# Reading a nanobody interface, swap by swap

The target is a RelE/ParE family toxin from a type II toxin-antitoxin system of Paratractidigestivibacter sp. The sequence shown may be just one domain.

Target sequence: MVRLLARAYEDLLGLDAHHGRTGGAEPFPSDVVIDKLRLLEEFPLAGPLHHDRYLADRGYRKLLADKWLAIYRVEGNDVLVARVFHQRADYLKGLKGAFGE

Starting nanobody (VHH): QVQLVESGGGPVEAGGSLRLSCAASGRTLSNYVFAWFRQAPGKEREFLSVLYWNSPAYSIADSVKGRFTMSRDPAKITVYLQMNGLKPEDTAVYYCAALDSSRLSSGGPVRDLLDWGQGTQVTVSS

Predicted complex (target, then binder):
């Protein structure tokens, strides 16, 4: 089962709020990301392990949906989506702190 | 609607290697996901690996990690499964599958969106 954790949901709300101020007729970022995440229903491992060793060692994977990057991991039968960032965001230092302890 | 033709299967001795090919035809692959599965006699179909067409990175099932790798060649419109250190338990029909990820917005079951090849037999003798 694909589940959005609280912080990932907050990330999507922020992306959608920005889009609503600037995006015009384009689909909302949350729609684009959620549609792509459905791939993980059949292919939980579709996203490669994250390129950062610390995250990869903890099982984090990345899935690119348009210009947004979903960071997730598999636990048993669940796919847990932890965060969603713009693909060019410099998120690693802050993210490793949040996962570190 | 992509047509997939697997090849490269056949008999092989334990410890040997094979490279399976899955030639894709029919059209634009920019949003496609490709996967390898296998089905041994009397067992359910087993996931092996998956790759986005637009990315050289792939994911591999733990059961074959370290022995199998997946790749693609955009010039030949082909995905590959390189199988090393083959064991008799790897004996199966190997299937290539593809999904146009742009169809995920359709709302139907994702498994119904897959295109499948006819399969290629791999037989590993001891």
């Amino acid at each position: 089962m694909v589940r959005l954790l609280a912080r990932a949901y907050e990330d999507l709300l922020g992306l959608d709020a920005h889009h609503g101020r600037t995006g015009g007729a384009e689909p909302f970022p949350s729609d684009v990301v959620i549609d792509k995440l459905r791939l993980l229903e059949e292919f939980p491992l579709a996203g490669p392990l994250h390129h950062d060793r610390y995250l990869a060692d903890r099982g984090y994977r990345k899935l690119l949906a348009d210009k947004w990057l979903a960071i997730y991991r598999v636990e048993g039968n669940d796919v847990l989506v932890a965060r969603v960032f713009h693909q060019r965001a410099d998120y690693l230092k802050g993210l490793k702190g949040a996962f570190g302890e | 609607q992509v047509q997939l033709v697997e090849s490269g299967g056949g008999p092989v001795e334990a410890g040997g290697s094979l490279r399976l090919s899955c030639a894709a035809s029919g059209r634009t692959l920019s949003n496609y996901v490709f996967a390898w599965f296998r089905q041994a006699p009397g067992k359910e179909r087993e996931f092996l690996s998956v790759l986005y067409w637009n990315s050289p990175a792939y994911s591999i099932a733990d059961s074959v990690k370290g022995r199998f790798t997946m790749s693609r060649d955009p010039a030949k419109i082909t995905v590959y499964l390189q199988m090393n250190g083959l064991k008799p338990e790897d004996t199966a029909v190997y299937y290539c599958a593809a999904l146009d990820s742009s169809r995920l917005s359709s709302g139907g079951p994702v498994r119904d969106l897959l295109d499948w090849g006819q399969g290629t037999q791999v037989t590993v003798s001891s």

The site comprises the target's helical residues D35, K36, R38, L39, E41 and E42, loop residues F43 and L45 through P48, and strand residues R61 and L63. Numbering is sequential along each chain and follows no antibody scheme.

All structures and binding outcomes here are predictions, with no measured affinities behind them. Each round makes swaps in the nanobody and compares the variant with the baseline, the best design so far.

## Round 1

What happens with Y52M in CDR2 and D112G in CDR3?

Result: The calculation strongly favors the pair, which becomes the baseline. Y52 lies against the target's K36, L39 and L63, while the slimmer M52 keeps only L63. Position 112 makes no lasting contact either way. Binder S106 gains a backbone hydrogen bond to target R38, and binder L99 leaves target L39. Flexible methionine may fit more easily, or glycine may relax CDR3; their effects cannot be separated.

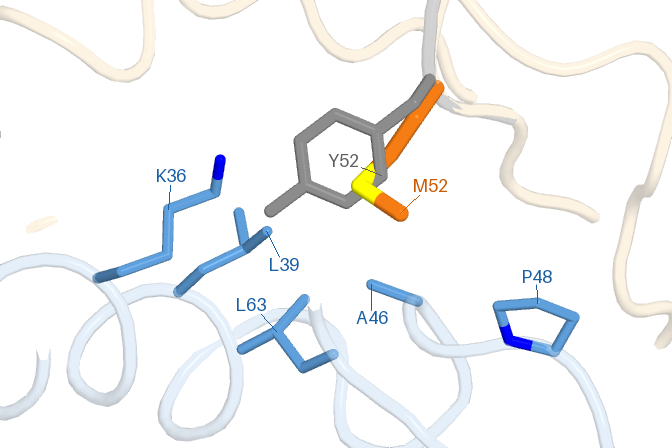
Y52M near target K36, L39 and L63, with the old side chain gray, the new one orange and target residues blue. Only one of the repeated predictions is pictured each time, with dashes for its possible hydrogen bonds; only those that persist from model to model count as bonds in the text.

## Round 2

How do M52F in CDR2 and S105A in CDR3 fare?

Result: They are predicted to weaken binding, so the baseline stands. F52 reaches beyond the target's L63 to K36, L39 and A46, while position 105 still only grazes target D35. Binder S106 loses its bond to target R38. Broader contact need not mean a better fit.

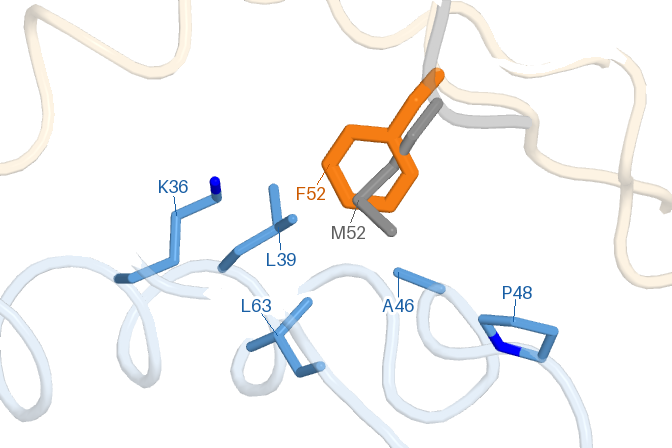
M52F beside target K36, L39, A46 and L63.

## Round 3

What follows from V110P and R111E in CDR3?

Result: The calculation disfavors them, and neither is kept. P110 holds the target's R38 and E41 but loses E42. R111's salt bridge to target E42 gives way to two negative charges close together, a likely penalty. Binder S106 also loses its bond to target R38.

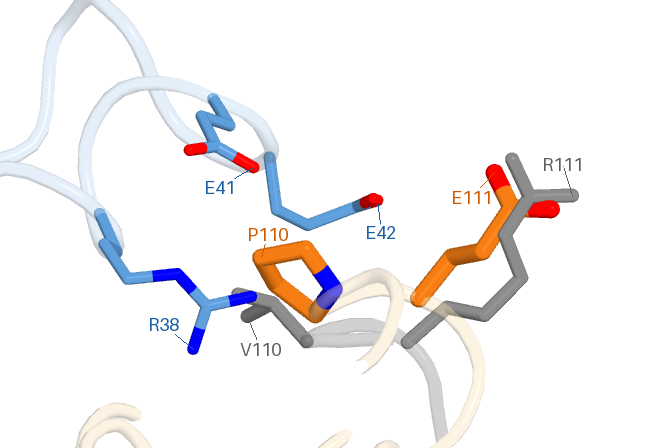
V110P and R111E with target R38, E41 and E42.

## Round 4

What does L114I in CDR3 do?

Result: This swap is predicted to strengthen binding and joins the baseline. Leucine touches the target's F43, whereas isoleucine also reaches E42. Binder L99 now meets that phenylalanine as binder F47 leaves it. Branching nearer the backbone appears to suit this hydrophobic patch.

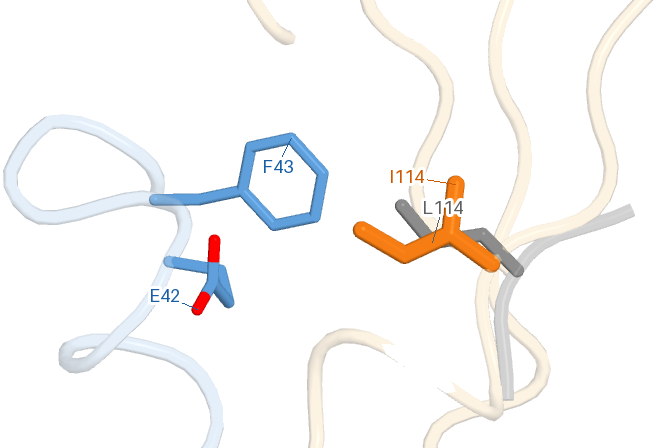
L114I next to target E42 and F43.

## Round 5

How does the design respond to A57T in CDR2 and L104G in CDR3?

Result: Predicted binding weakens sharply, and the baseline stays. L104 rests against the target's K36, R38 and L39, with a backbone hydrogen bond to R38. Glycine gives all this up and merely brushes D35. T57 loosens the contact with target P48. Binder S105 gains a bond to target R38, but losing the leucine probably outweighs it.

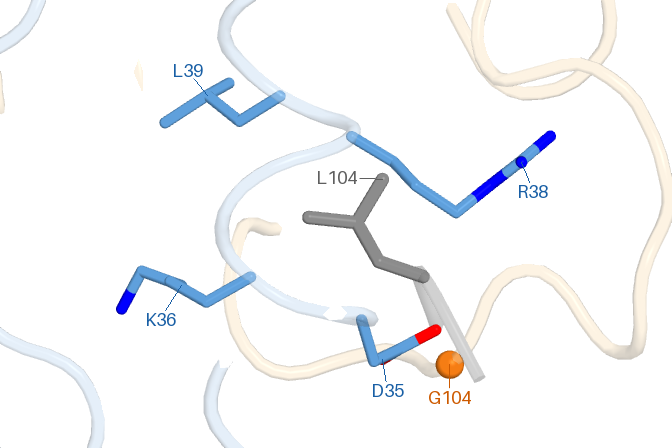
L104G among target D35, K36, R38 and L39.

## Round 6

What about A57W and L104V at the same positions?

Result: The calculation strongly disfavors the pair, which is dropped. V104 keeps the backbone bond to the target's R38 but lacks leucine's side-chain contacts. W57, like alanine, touches target P48. Binder M52 and S101 lose target L63 and K36, respectively. Valine may be too short, tryptophan too bulky, or both.

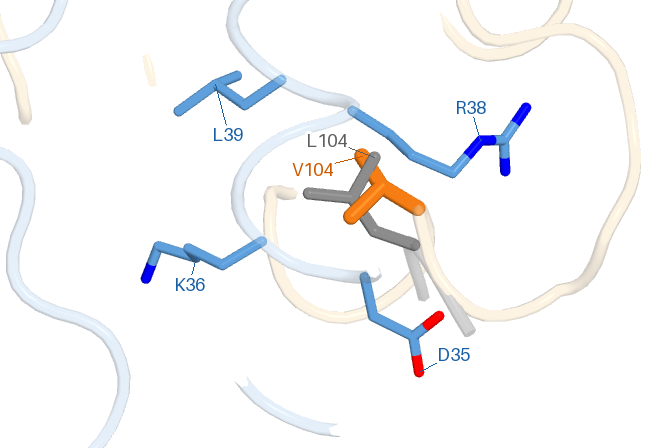
L104V among target D35, K36, R38 and L39.

## Round 7

Where do G108E and V110Y in CDR3 lead?

Result: They are predicted to weaken binding greatly and are discarded. In the baseline, G108's backbone bonds to the target's R38, and V110 sits against R38 and E42. The variant cannot be placed reliably on the target, so its contacts offer no explanation.

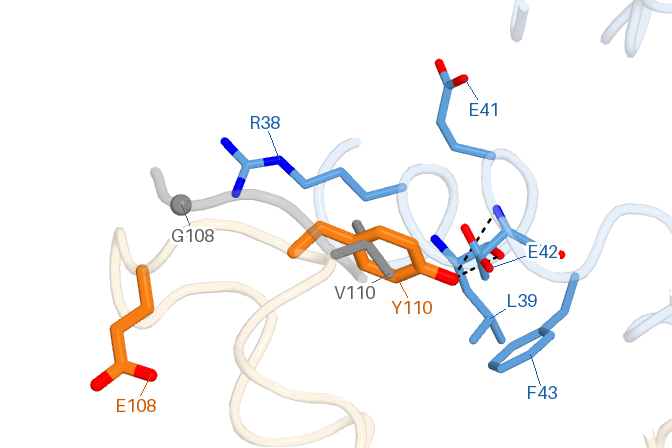
V110Y and G108E near target R38, E41 and E42.

## Round 8

What comes of S59Q in CDR2 and S105Y in CDR3?

Result: Both are set aside, being heavily disfavored by the calculation. S59 hydrogen-bonds to the target's R61 and the backbone of L45. The longer Q59 lies along L45, G47 and P48 without either bond, and binder V50 and A57 lose their contacts with that loop. Y105 only skims target D35. The missing bonds plausibly contribute.

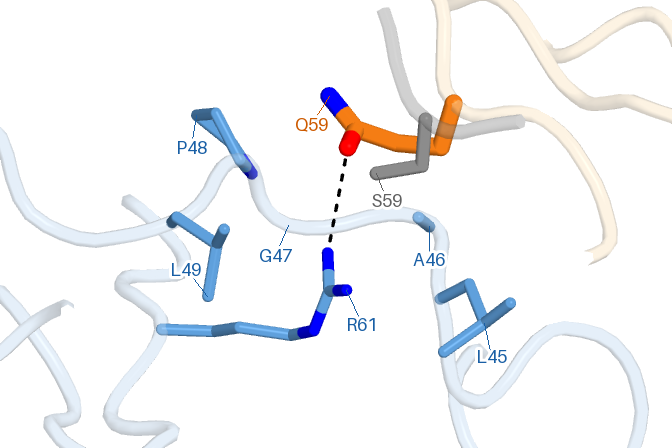
S59Q by target L45, G47, P48 and R61.

## Round 9

How does I114Q in CDR3 compare?

Result: Predicted binding is much weaker, so isoleucine stays. I114 nestles against the target's E42 and F43, but with glutamine no dependable complex emerges. A polar amide is probably a poor substitute for hydrocarbon beside the aromatic ring.

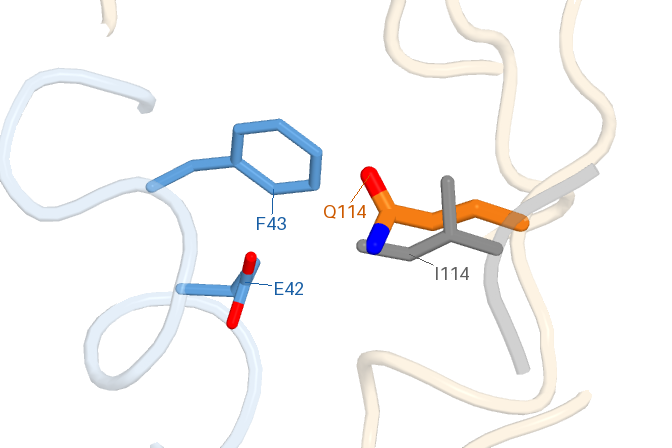
I114Q next to target E42 and F43.

## Round 10

What if S59Q in CDR2 comes with S105G in CDR3?

Result: This pairing is disfavored by the calculation and is not kept. Q59 spreads along the target's L45 through P48, again without serine's hydrogen bonds, while G105 only brushes D35 and R38. The setback is smaller than in round 8, suggesting that glycine is easier to accommodate at 105 than tyrosine.

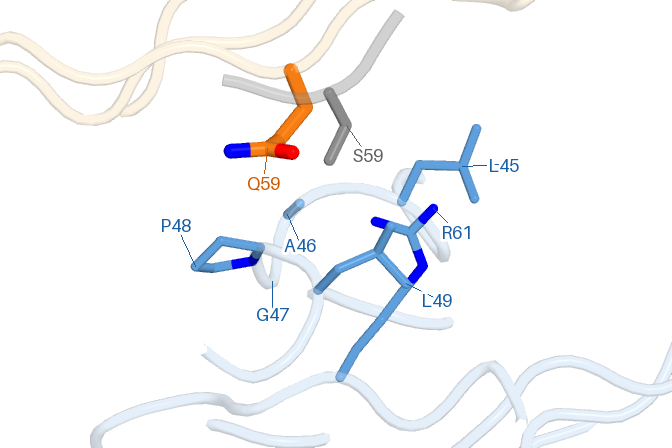
S59Q by target L45, A46, G47, P48 and R61.

## Round 11

What is the effect of S106P and R111H in CDR3?

Result: They are predicted to weaken binding, leaving the baseline unchanged. H111 hydrogen-bonds to the target's E42, but histidine is mostly uncharged and the salt bridge disappears. P106 adds contact with target D35, while the backbone bond to target R38 shifts from binder L104 to S105. Lost charge or a stiffened loop could be responsible.

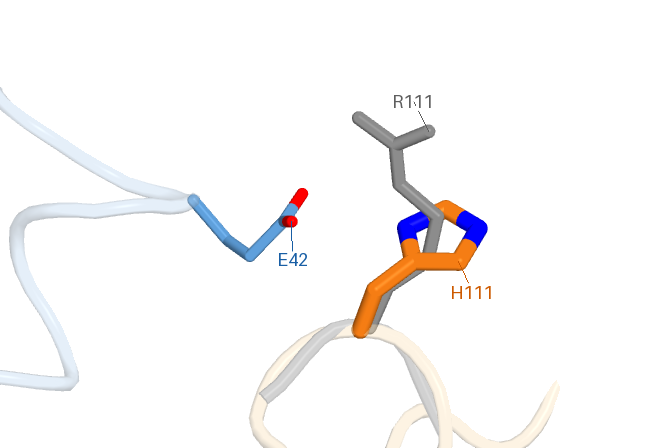
R111H beside target E42.

## Round 12

How do L99I and G108T in CDR3 turn out?

Result: The calculation disfavors them, and both are dropped. L99 sits against the target's F43, whereas I99 only grazes F43 and L39. Binder V50 also loses that phenylalanine. T108 preserves the backbone bond to target R38, so looser packing around F43 seems the likelier cause.

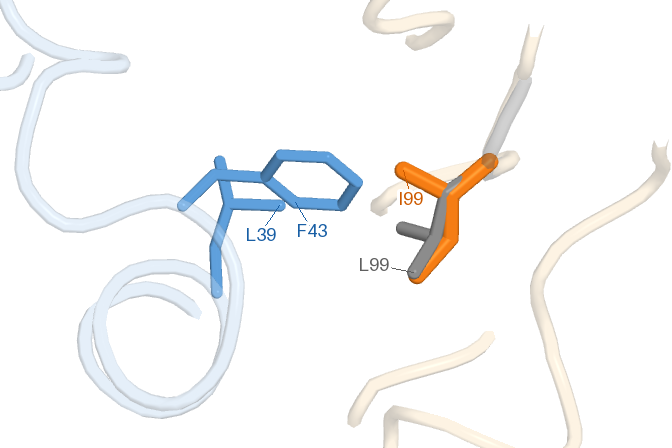
L99I near target L39 and F43.

## Round 13

What does S59N in CDR2 do alone?

Result: It is predicted to weaken binding considerably, so serine remains. Asparagine keeps the hydrogen bonds to the target's L45 backbone and R61, and adds one to the A46 backbone. Binder A57 loses target P48, but the contacts hardly explain so large a drop. Since both glutamine variants also lose, small size may matter as much as hydrogen bonding.

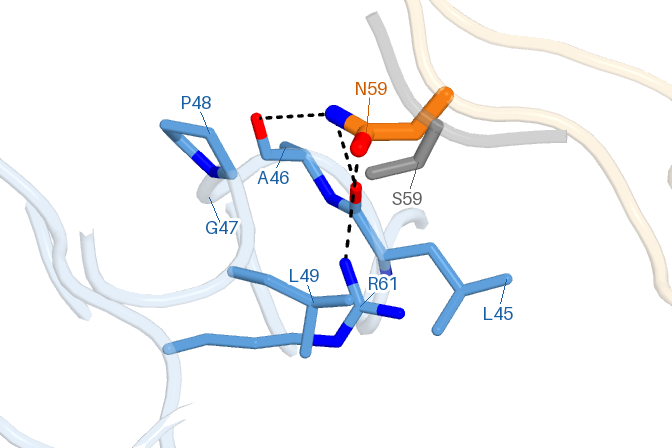
S59N by target L45, A46, P48 and R61.

## Round 14

What happens with S101T and G108E in CDR3?

Result: The pair is favored by the calculation and becomes the baseline. S101 touches the target's K36, and threonine, with its extra methyl, also reaches L39. E108 keeps the backbone bond to target R38; its charge may suit that arginine, though no salt bridge appears. Binder V33 gains target F43, while binder A57 loses target P48.

Neither swap can claim the gain alone. Because glutamate is tolerated here, V110Y becomes the main suspect in round 7.

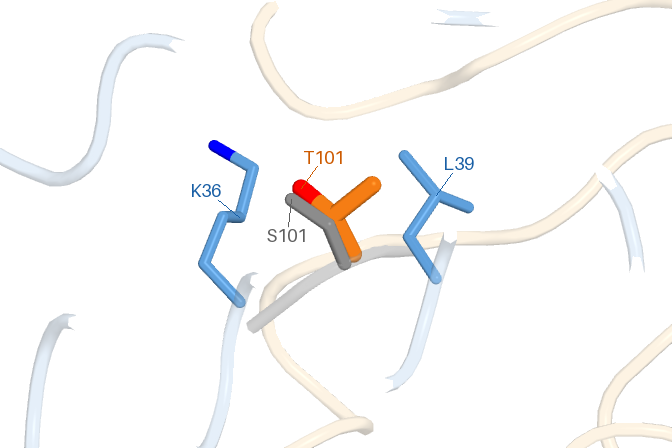
S101T beside target K36 and L39.

## Round 15

How do V33G in CDR1 and E108P in CDR3 fare?

Result: The calculation strongly disfavors them, and the baseline holds. The variant has no trustworthy binding position. Glycine removes the side chain that meets the target's L39 and F43. Proline restricts the backbone where E108 bonds to target R38. Either could unsettle the interface.

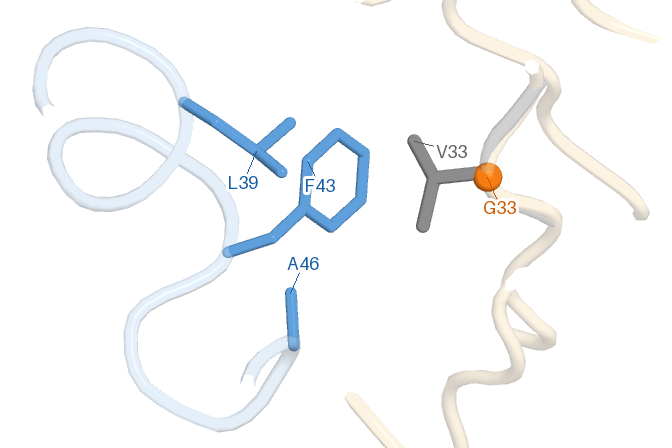
V33G near target L39, F43 and A46, with the variant laid onto the earlier design's pose.

## Round 16

What does L104V in CDR3 do by itself?

Result: Predicted binding weakens, so leucine is retained. V104 touches the target's R38 but loses K36, L39 and the backbone bond to R38. Binder T101, S105 and S106 form new hydrogen bonds to the target's helix, apparently without making up the loss. This isolated swap supports the idea that leucine's reach matters.

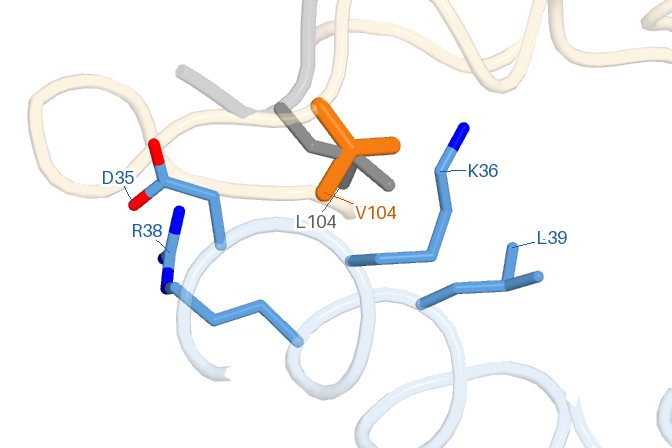
L104V among target D35, K36, R38 and L39.

## Round 17

What follows from M52F in CDR2 and I114L in CDR3?

Result: The calculation disfavors the combination, which is not adopted. In this baseline M52 only skims the target's K36, L39, A46 and L63, and F52 presses against them all. L114 loses target E42, and binder F47 replaces L99 against target F43, reversing round 4's changes. That reversal could account for the loss, although F52 also accompanies a setback in round 2.

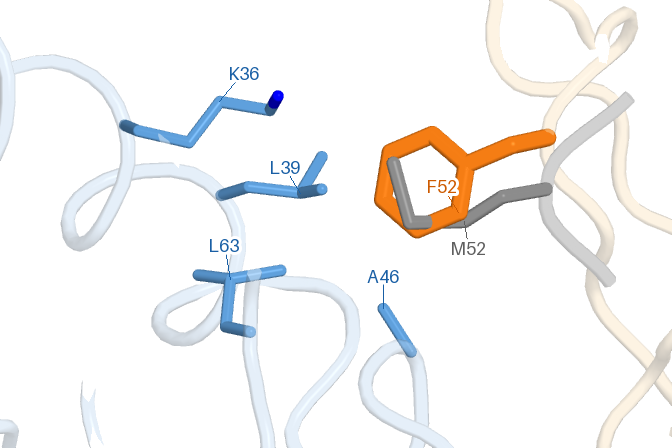
M52F beside target K36, L39, A46 and L63.

## The best design

The round 14 design is best overall, carrying Y52M, S101T, G108E, D112G and L114I. The calculation strongly favors it over the start and models its interface with confidence.

Final sequence: QVQLVESGGGPVEAGGSLRLSCAASGRTLSNYVFAWFRQAPGKEREFLSVLMWNSPAYSIADSVKGRFTMSRDPAKITVYLQMNGLKPEDTAVYYCAALDTSRLSSGEPVRGLIDWGQGTQVTVSS

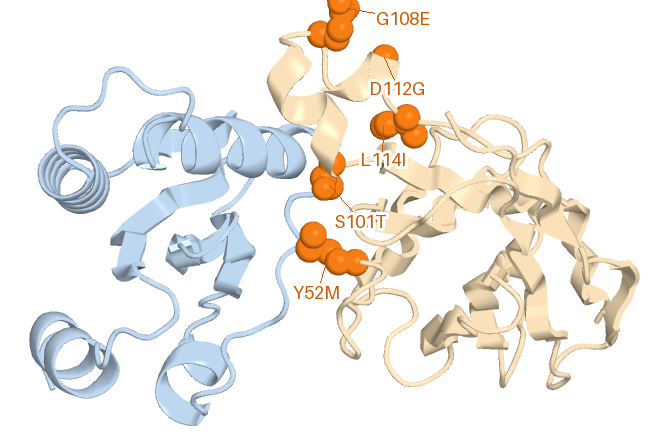
The final complex, with the target pale blue, the binder pale orange and side chains that differ from the start as orange spheres.

## What this target wants

The predictions favor hydrophobic side chains around the target's F43, supplied by binder V33, A35, F37, V50, L99 and I114. At 114, isoleucine is preferred to leucine, and polar glutamine is strongly disfavored.

Along the target's helix, they favor binder L104 spanning K36, R38 and L39, with backbone hydrogen bonds to R38 from binder positions 104 and 108. Binder T101 and E108 are favored as a pair. The target's E42 appears best served by compact V110 and positively charged R111.

At the target's loop, the predictions favor small, polar S59, bonding to the L45 backbone and R61, with binder F47 and V50 also against L45. At binder position 52, methionine features in better designs than either aromatic residue, though it is never tested alone.

The clearest things to avoid are shortening 104, putting an amide side chain at 59 and making 114 polar. Paired swaps also caution against tyrosine at 110, losing the positive charge at 111, and combining glycine at 33 with proline at 108. Extra contacts alone do not ensure stronger predicted binding.